Tuning a nanobody against interferon lambda-1

Our nanobody covers a largely helical patch of human interferon lambda-1, where exposed phenylalanines lie among charged side chains, with a long loop running alongside. Every structure and binding effect we discuss comes from computation, not experiment.

Here is the target: GPVPTSKPTTTGKGCHIGRFKSLSPQELASFKKARDALEESLKLKNWSCSSPVFPGNWDLRLLQVRERPVALEAELALTLKVLEAAAGPALEDVLDQPLHTLHHILSQLQACIQPQPTAGPRPRGRLHHWLHRLQEAPKKESAGCLEASVTFNLFRLLTRDLKYVADGNLCLRTSTHPEST

And here is the starting nanobody: EVQLVESGGGLVQPGGSLRLSCAASGFTFDGSVLYWVRQAPGKGLEWVATIFWDDFQIYYVDSVKGRFTISRDNAKKSLYLQMNSLRAEDTAVYYCARTDGWFFRGFGSGVYFDYRGQGTLVTVSS

Predicted complex (target, then binder):
């Protein structure tokens, strides 16, 4: 019989942005339940932010197409870090499926970024400013501020930011038939 | 640069209705959290309602729940407040507003609105 070969050395590891398509209604419902539970938990905390974690003009369309996955990766990574820290026994069950989904999205997104980690110049201007703010927020802001920020940003991430990356020029696979509606 | 222009205020009798509008320009409207706030004569600024960028999160101060409805039209870059069953206590100058951040419900501790319009006067009087 055929002898299995080692994994291919080809560059078939392209970015399949289509994998970041809109979530199913069931997945969105699980995120809505998680958001509602997190908001309820936040009512019991005395939280405030010294400055906005996400800039008020956070809109990935303001970035070059190649920059958008980098910004989304940072946004998603911060969201996961904060939600995992918030997932104590009271929130563990409601966050289980959402965290699993977010980890999956992050893994797929990181595969898109790794094929060209430093192909262009270092991030400058708007992207640099946004990344710096997200990197500094965990050092400067309370846990409550971080939890509130990612909780209230969650659906912008899931329904808009993810779509902008999926609609970018990195998605070259549009030849398939749209068999479902 | 950033501009917010309210309209639709006027004199109305108790139990009546008004619809306020806010035309926005100079910022990414469909990515912004927007607010209605009001200031009654001789009083401080009171938060009325908040709407997030895609209508998934809408919040109201308790005194207006069931009577007021906030909405947005991202294509027209417009924010609205439908006010029904108006009461004398609703008499105020109404402003639409945004901030360079956002908060869950109301102003939160230390929230500063960096942009608001000129306001539109609503008078509820018999």
């Amino acid at each position: 019989g055929p002898v299995p070969t080692s994994k291919p050395t080809t560059t078939g590891k392209g970015c399949h942005i289509g994998r970041f398509k809109s979530l199913s209604p069931q997945e969105l419902a699980s995120f809505k339940k998680a958001r509602d539970a997190l908001e309820e938990s936040l009512k019991l905390k005395n939280w405030s932010c010294s400055s906005p974690v996400f800039p008020g003009n956070w809109d990935l369309r303001l970035l070059q197409v190649r920059e958008r996955p980098v910004a989304l990766e940072a946004e998603l990574a911060l969201t996961l870090k904060v939600l995992e820290a918030a997932a104590g026994p009271a929130l563990e069950d409601v966050l289980d499926q959402p965290l699993h989904t977010l980890h999956h999205i992050l893994s797929q997104l990181q595969a898109c970024i790794q094929p060209q980690p430093t192909a262009g110049p270092r991030p400058r201007g708007r992207l640099h400013h946004w990344l710096h703010r997200l990197q500094e927020a965990p050092k400067k802001e309370s846990a409550g501020c971080l939890e509130a920020s990612v909780t209230f940003n969650l659906f912008r991430l899931l329904t808009r930011d993810l779509k902008y990356v999926a609609d970018g020029n990195l998605c070259l696979r549009t030849s398939t038939h749209p068999e479902s509606t | 640069e950033v501009q917010l222009v309210e309209s639709g205020g006027g004199l109305v009798q108790p139990g009546g209705s008004l619809r306020l509008s806010c035309a926005a320009s100079g910022f990414t409207f469909d990515g912004s959290v927007l607010y209605w706030v009001r200031q009654a004569p001789g009083k401080g600024l009171e938060w009325v309602a908040t709407i997030f960028w895609d209508d998934f999160q809408i919040y109201y101060v308790d005194s207006v729940k069931g009577r007021f409805t906030i909405s947005r039209d991202n294509a027209k870059k417009s924010l609205y407040l439908q006010m029904n069953s108006l009461r004398a206590e609703d008499t105020a100058v109404y402003y639409c507003a945004r901030t360079d951040g956002w908060f869950f419900r109301g102003f939160g501790s230390g929230v500063y609105f960096d942009y608001r319009g000129q306001g539109t006067l609503v008078t509820v009087s018999s």

We number each chain sequentially, without an antibody scheme. Each mutant is made from, and compared with, the best design so far, which we call the reference.

1. We begin in CDR2 with W53Y, and predicted affinity hardly moves. The binder's Trp53 lies against the target's Arg156. Tyrosine keeps that packing and hydrogen-bonds to Arg156, but elsewhere a salt bridge to the target's Arg160 disappears. We keep tryptophan.

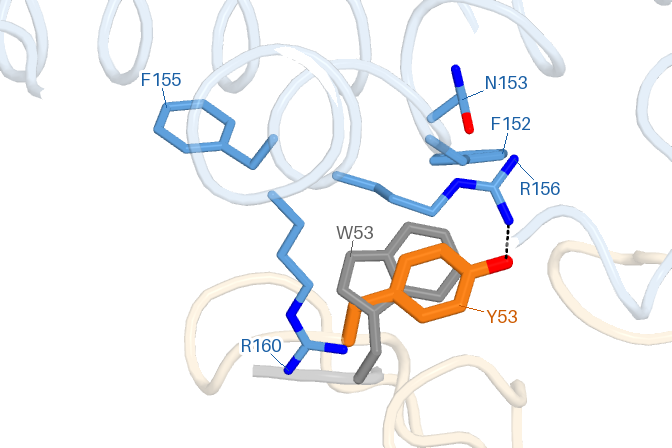
W53Y, with the old side chain gray, the new one orange, and target residues including Arg156 and Arg160 blue. Dashes in these pictures mark polar contacts in a single prediction; the description keeps to bonds found in a majority of the models.

2. R105E, in CDR3, is predicted to bind more weakly. The binder's Arg105 sits near the target's Lys43, so reversing its charge looks sensible. Yet the mutant has no reliable docked position, leaving us no contacts to explain the loss.

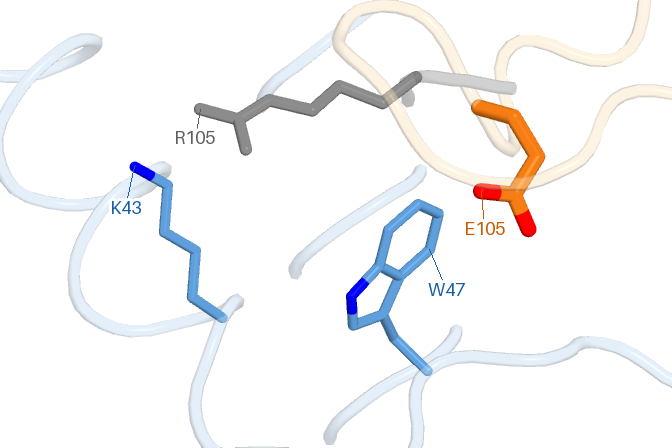
R105E beside the target's Lys43 and Trp47.

3. Back in CDR2, W53E ranks lower. Glutamate could in principle pair with the target's Arg156, but the model cannot place this binder with confidence. Perhaps that arginine's flat end is better served by a ring than by an opposite charge.

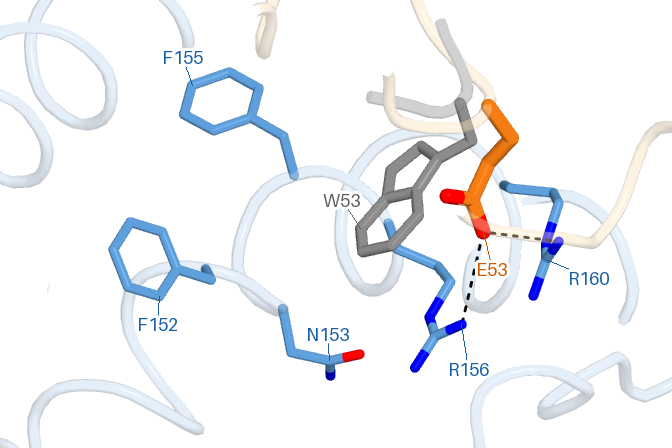
W53E with the target's Phe152, Arg156 and Arg160.

4. With D100E in CDR3, predicted affinity holds steady. The binder's Asp100 bonds to the target's Gly56 backbone to backbone, which glutamate can do too. The longer side chain adds a salt bridge to the target's Arg133, without evident benefit.

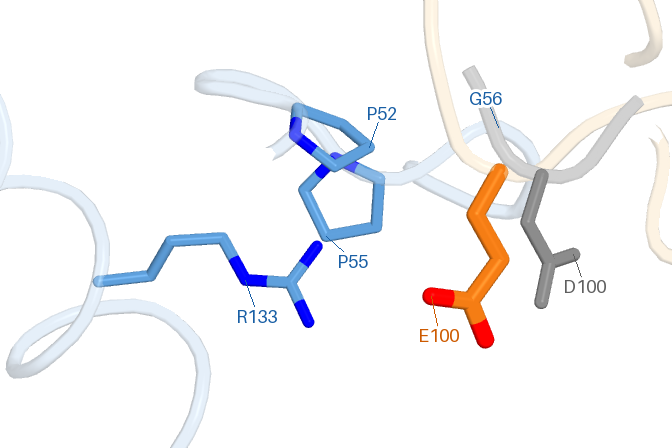
D100E near the target's Gly56 and Arg133.

5. The CDR2 mutant F56I is less likely to bind, by the model. The binder's Phe56 rests on the target's Phe155, whereas isoleucine yields no convincing complex. A branched side chain may be a poor substitute for that ring contact.

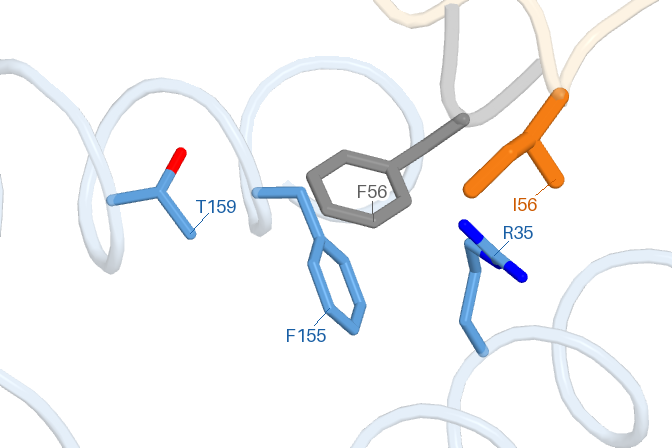
F56I among the target's Arg35, Phe155 and Thr159.

6. Now F56D, G101F and W102I come together, and the mutant ranks about level. As the binder shifts, its Asp56 trades packing on the target's Phe155 for salt bridges to Lys32 and Arg35. In CDR3, Phe101 covers the target's Ser50 through Pro52, while Ile102 retains only Phe152 from tryptophan's broader footprint. Gains may offset losses, but we cannot separate them.

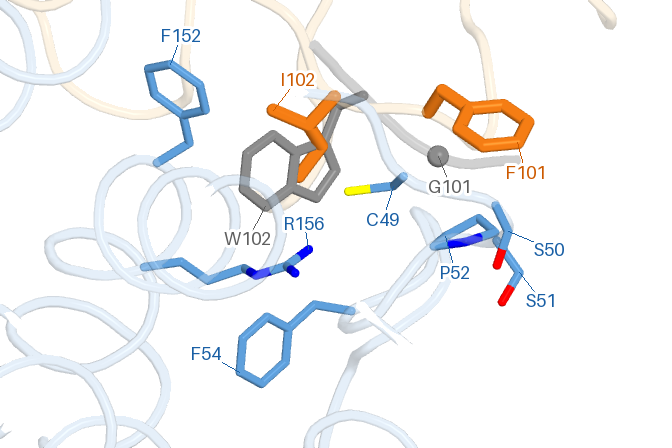
W102I and G101F with the target's Ser50, Pro52 and Phe152.

7. W102M leaves predicted affinity much the same. The binder's Trp102 covers the target's Ala148, Ser149, Phe152 and Asn153. With methionine the binder repositions, and this side chain meets the target's Phe54, Pro55 and Gly56 instead, apparently an acceptable exchange.

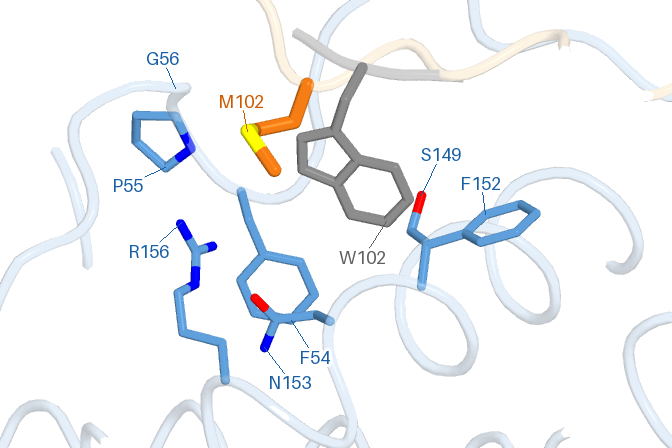
W102M with the target's Phe54, Pro55, Gly56 and Phe152.

8. When we combine G31D in CDR1 with F52W and Q57I in CDR2, predicted affinity decreases sharply. In the reference, Gly31 bonds through its backbone to the target's Arg156, Phe52 meets the target's Phe152, and Gln57 engages the target's Arg35 and Glu39. The mutant's placement is unreliable, and no single swap can be blamed.

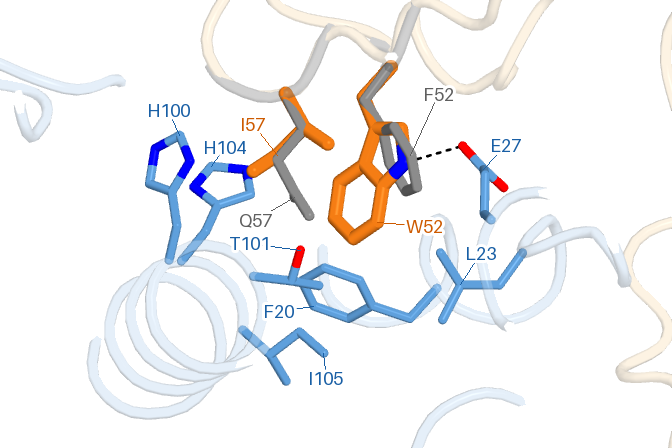
F52W and Q57I, with the old binder overlaid on the new pose, near the target's Phe20, Leu23 and His104.

9. W53H makes little difference to the ranking. Histidine preserves tryptophan's packing on the target's Arg156 and also reaches Arg160. Tryptophan, tyrosine and histidine all serve where glutamate does not, suggesting that a flat ring matters. Our reference is still the starting design.

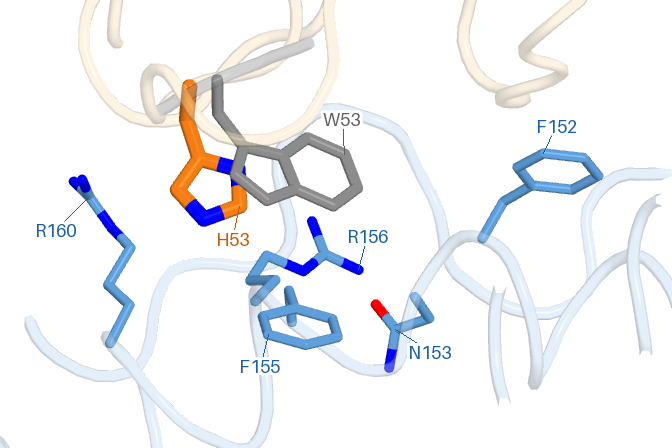
W53H beside the target's Arg156 and Arg160.

10. The mutant carrying G31N, Q57S and F107Q is predicted to bind more tightly and becomes the reference. The binder's Asn31 hydrogen-bonds to the backbone of the target's Trp58 and leans on Asp59, replacing glycine's bond to Arg156. Its Ser57 gives up the target's Glu39 and bonds to Arg35. In CDR3, where Phe107 had no consistent partner, Gln107 packs against the target's Asn46 and Trp47 and hydrogen-bonds to Trp47 and Ser48. The binder's Phe104 also gains Trp47. Amide side chains suit exposed loop backbone, which may explain the gain, but the credit belongs to the set.

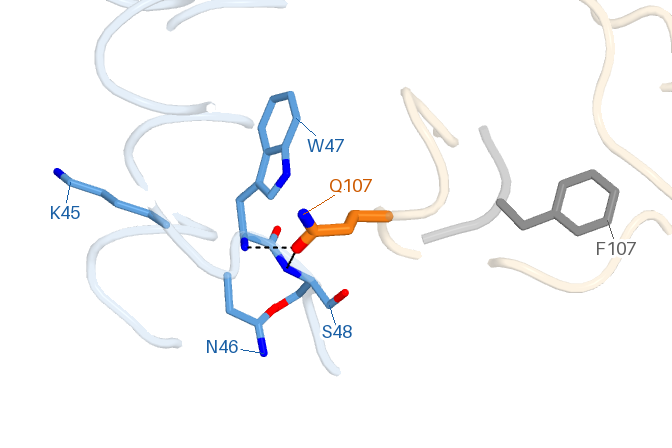
F107Q, with the old binder overlaid on the new pose, beside the target's Asn46, Trp47 and Ser48.

11. Against this new reference, G106F in CDR3 ranks about equal. Glycine had no lasting contact, and phenylalanine reaches the target's Trp47. However, the binder moves and its Tyr59 loses a hydrogen bond to the target's Glu39, possibly cancelling any benefit.

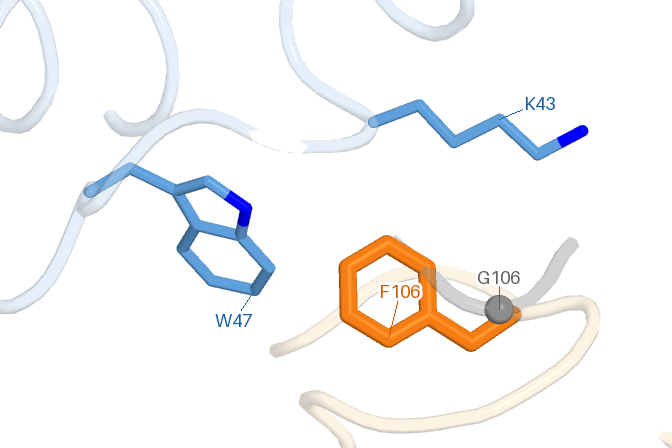
G106F, with the old binder overlaid on the new pose, near the target's Lys43 and Trp47.

12. Predicted affinity is essentially unchanged by F52T. Threonine touches the target's Phe152 as phenylalanine did, and the binder's Val33 joins in. This CDR2 position seems not to need a ring.

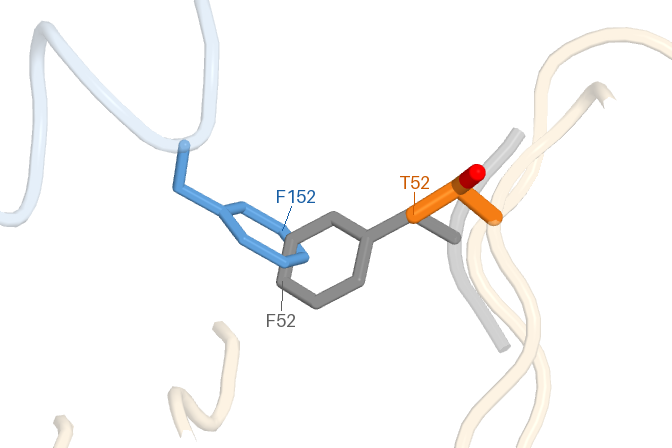
F52T against the target's Phe152.

13. At the same position, F52Y is predicted to bind more weakly. Packing on the target's Phe152 gives way to a hydrogen bond with its backbone, while the binder's Asn31 and Ser57 lose their bonds to the target's Trp58 and Arg35. Accommodating the hydroxyl may disturb the wider interface.

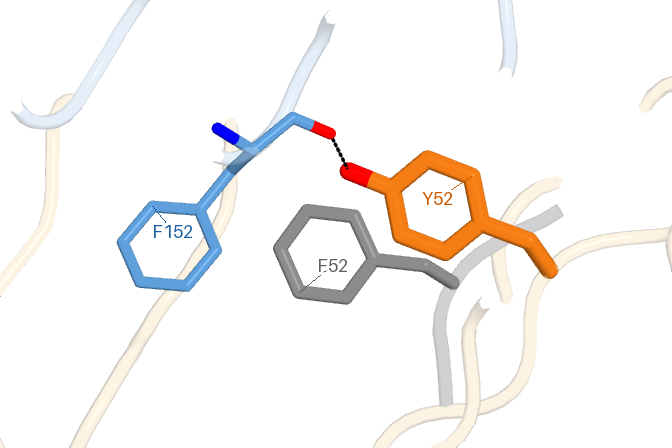
F52Y against the target's Phe152.

14. G108L, in CDR3, neither raises nor lowers the ranking appreciably. Glycine only grazes the target's Ser48 and Cys49, and leucine finds no stable partner, so its extra bulk appears to go unused.

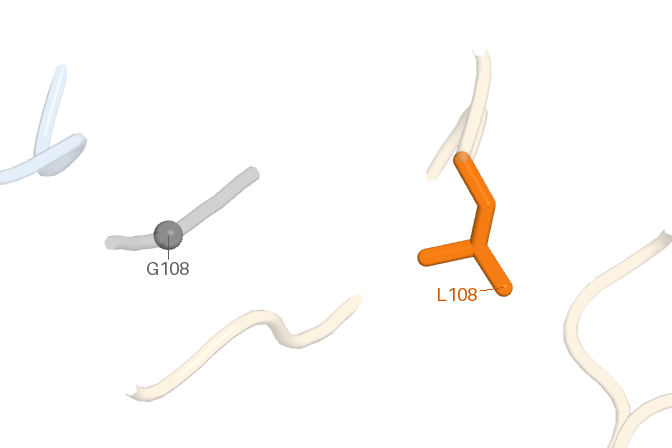
G108L, with the old binder overlaid on the new pose and no target residue close enough to draw.

15. With Y59Q in CDR2, predicted affinity decreases. The binder's Tyr59 hydrogen-bonds to the target's Glu39 and packs against both Glu39 and Phe152. Glutamine merely brushes the target's Trp47 and Phe152, and the binder shifts, its Trp102 leaving Phe152. Tyrosine's ring and hydroxyl probably help hold the orientation.

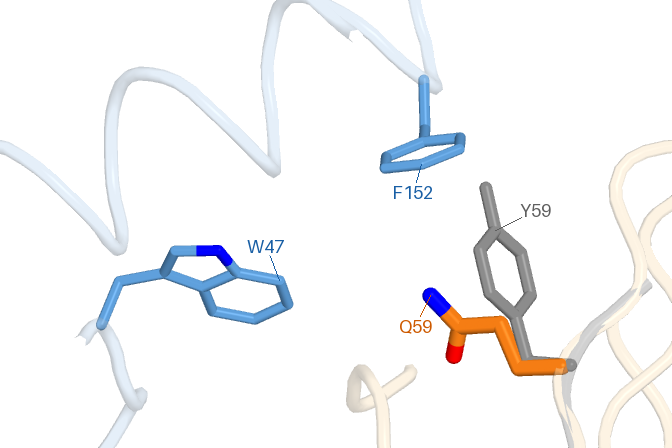
Y59Q, with the old binder overlaid on the new pose, near the target's Trp47 and Phe152.

16. F52L ranks slightly higher, and we carry it forward. Leucine packs against the target's Phe152 as phenylalanine did, while the binder's Gln107 loses a bond to the backbone of the target's Trp47. The contacts do not explain this small gain.

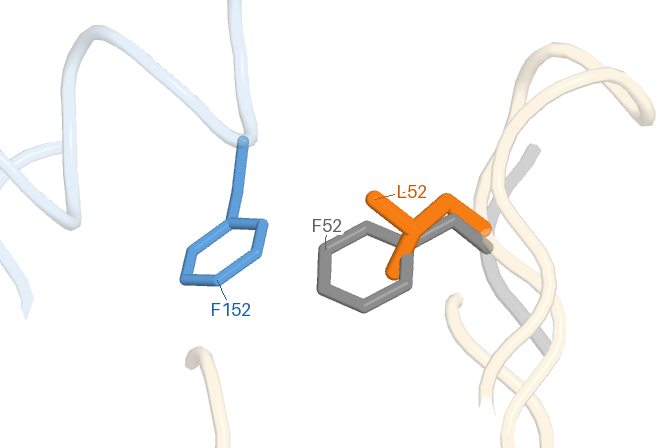
F52L against the target's Phe152.

17. G101I, in CDR3, is about as likely to bind as the reference, by the model. Like glycine, isoleucine only skims the target's Pro52 and Gly56, so it probably buries little surface. Glycine stays.

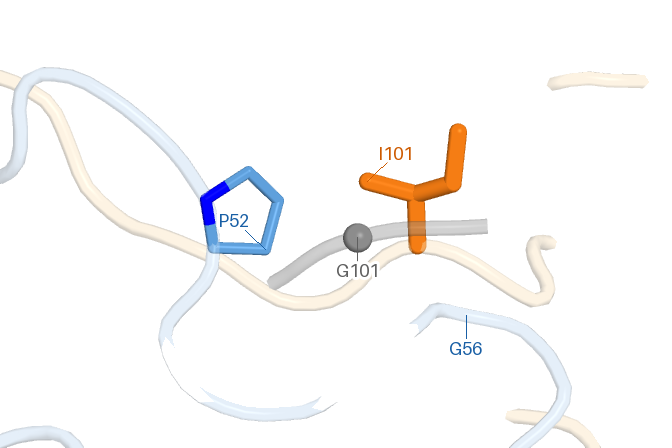
G101I near the target's Pro52 and Gly56.

18. With R105P, predicted affinity increases, and we keep the swap. In the current reference, the binder's Arg105 bonds to the backbone of the target's Lys45 and lies against Trp47. Proline settles on the target's Phe152 instead. Its nonpolar ring suits that surface and may also stiffen CDR3. Since glutamate here ranked lower, albeit in the starting design, removing positive charge is unlikely to be the whole explanation.

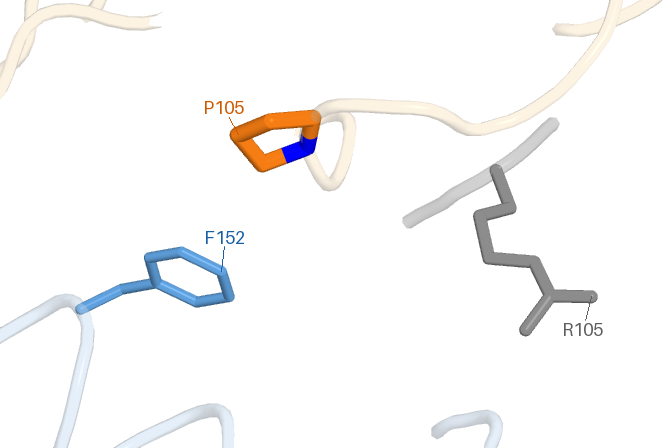
R105P, with the old binder overlaid on the new pose, beside the target's Phe152.

Our best design therefore carries G31N, F52L, Q57S, R105P and F107Q. It ranks far higher than the start, although confidence in its predicted interface is moderate.

Here is its sequence: EVQLVESGGGLVQPGGSLRLSCAASGFTFDNSVLYWVRQAPGKGLEWVATILWDDFSIYYVDSVKGRFTISRDNAKKSLYLQMNSLRAEDTAVYYCARTDGWFFPGQGSGVYFDYRGQGTLVTVSS

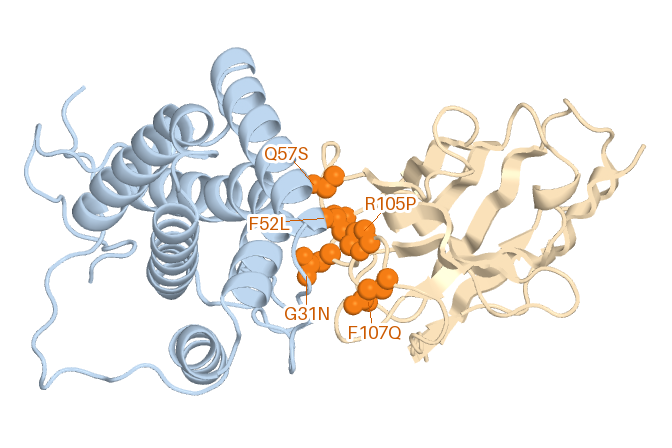
The final complex, with the target pale blue, the binder pale orange, and side chains that differ from the start as orange spheres.

So what does this target want? The predictions favor a nonpolar cluster around its Phe152, supplied by the binder's Leu52, Tyr59, Trp102, Phe104 and Pro105, although position 102 tolerates change. They favor a flat ring at binder position 53 against the target's Arg156, and phenylalanine over isoleucine at 56 against the target's Phe155.

Around that core, they favor polar partners: the binder's Asp30 for the target's Arg61, Asn31 for its Trp58 backbone, Ser57 for its Arg35, and the Tyr59 hydroxyl for its Glu39. The binder's Gln107 has no steady contact in the final model, so its role is uncertain.

In the binder, the predictions argue against rings larger than phenylalanine's at 52, glutamine at 59, and glutamate at 53 or 105, however inviting the target's nearby positive charges look.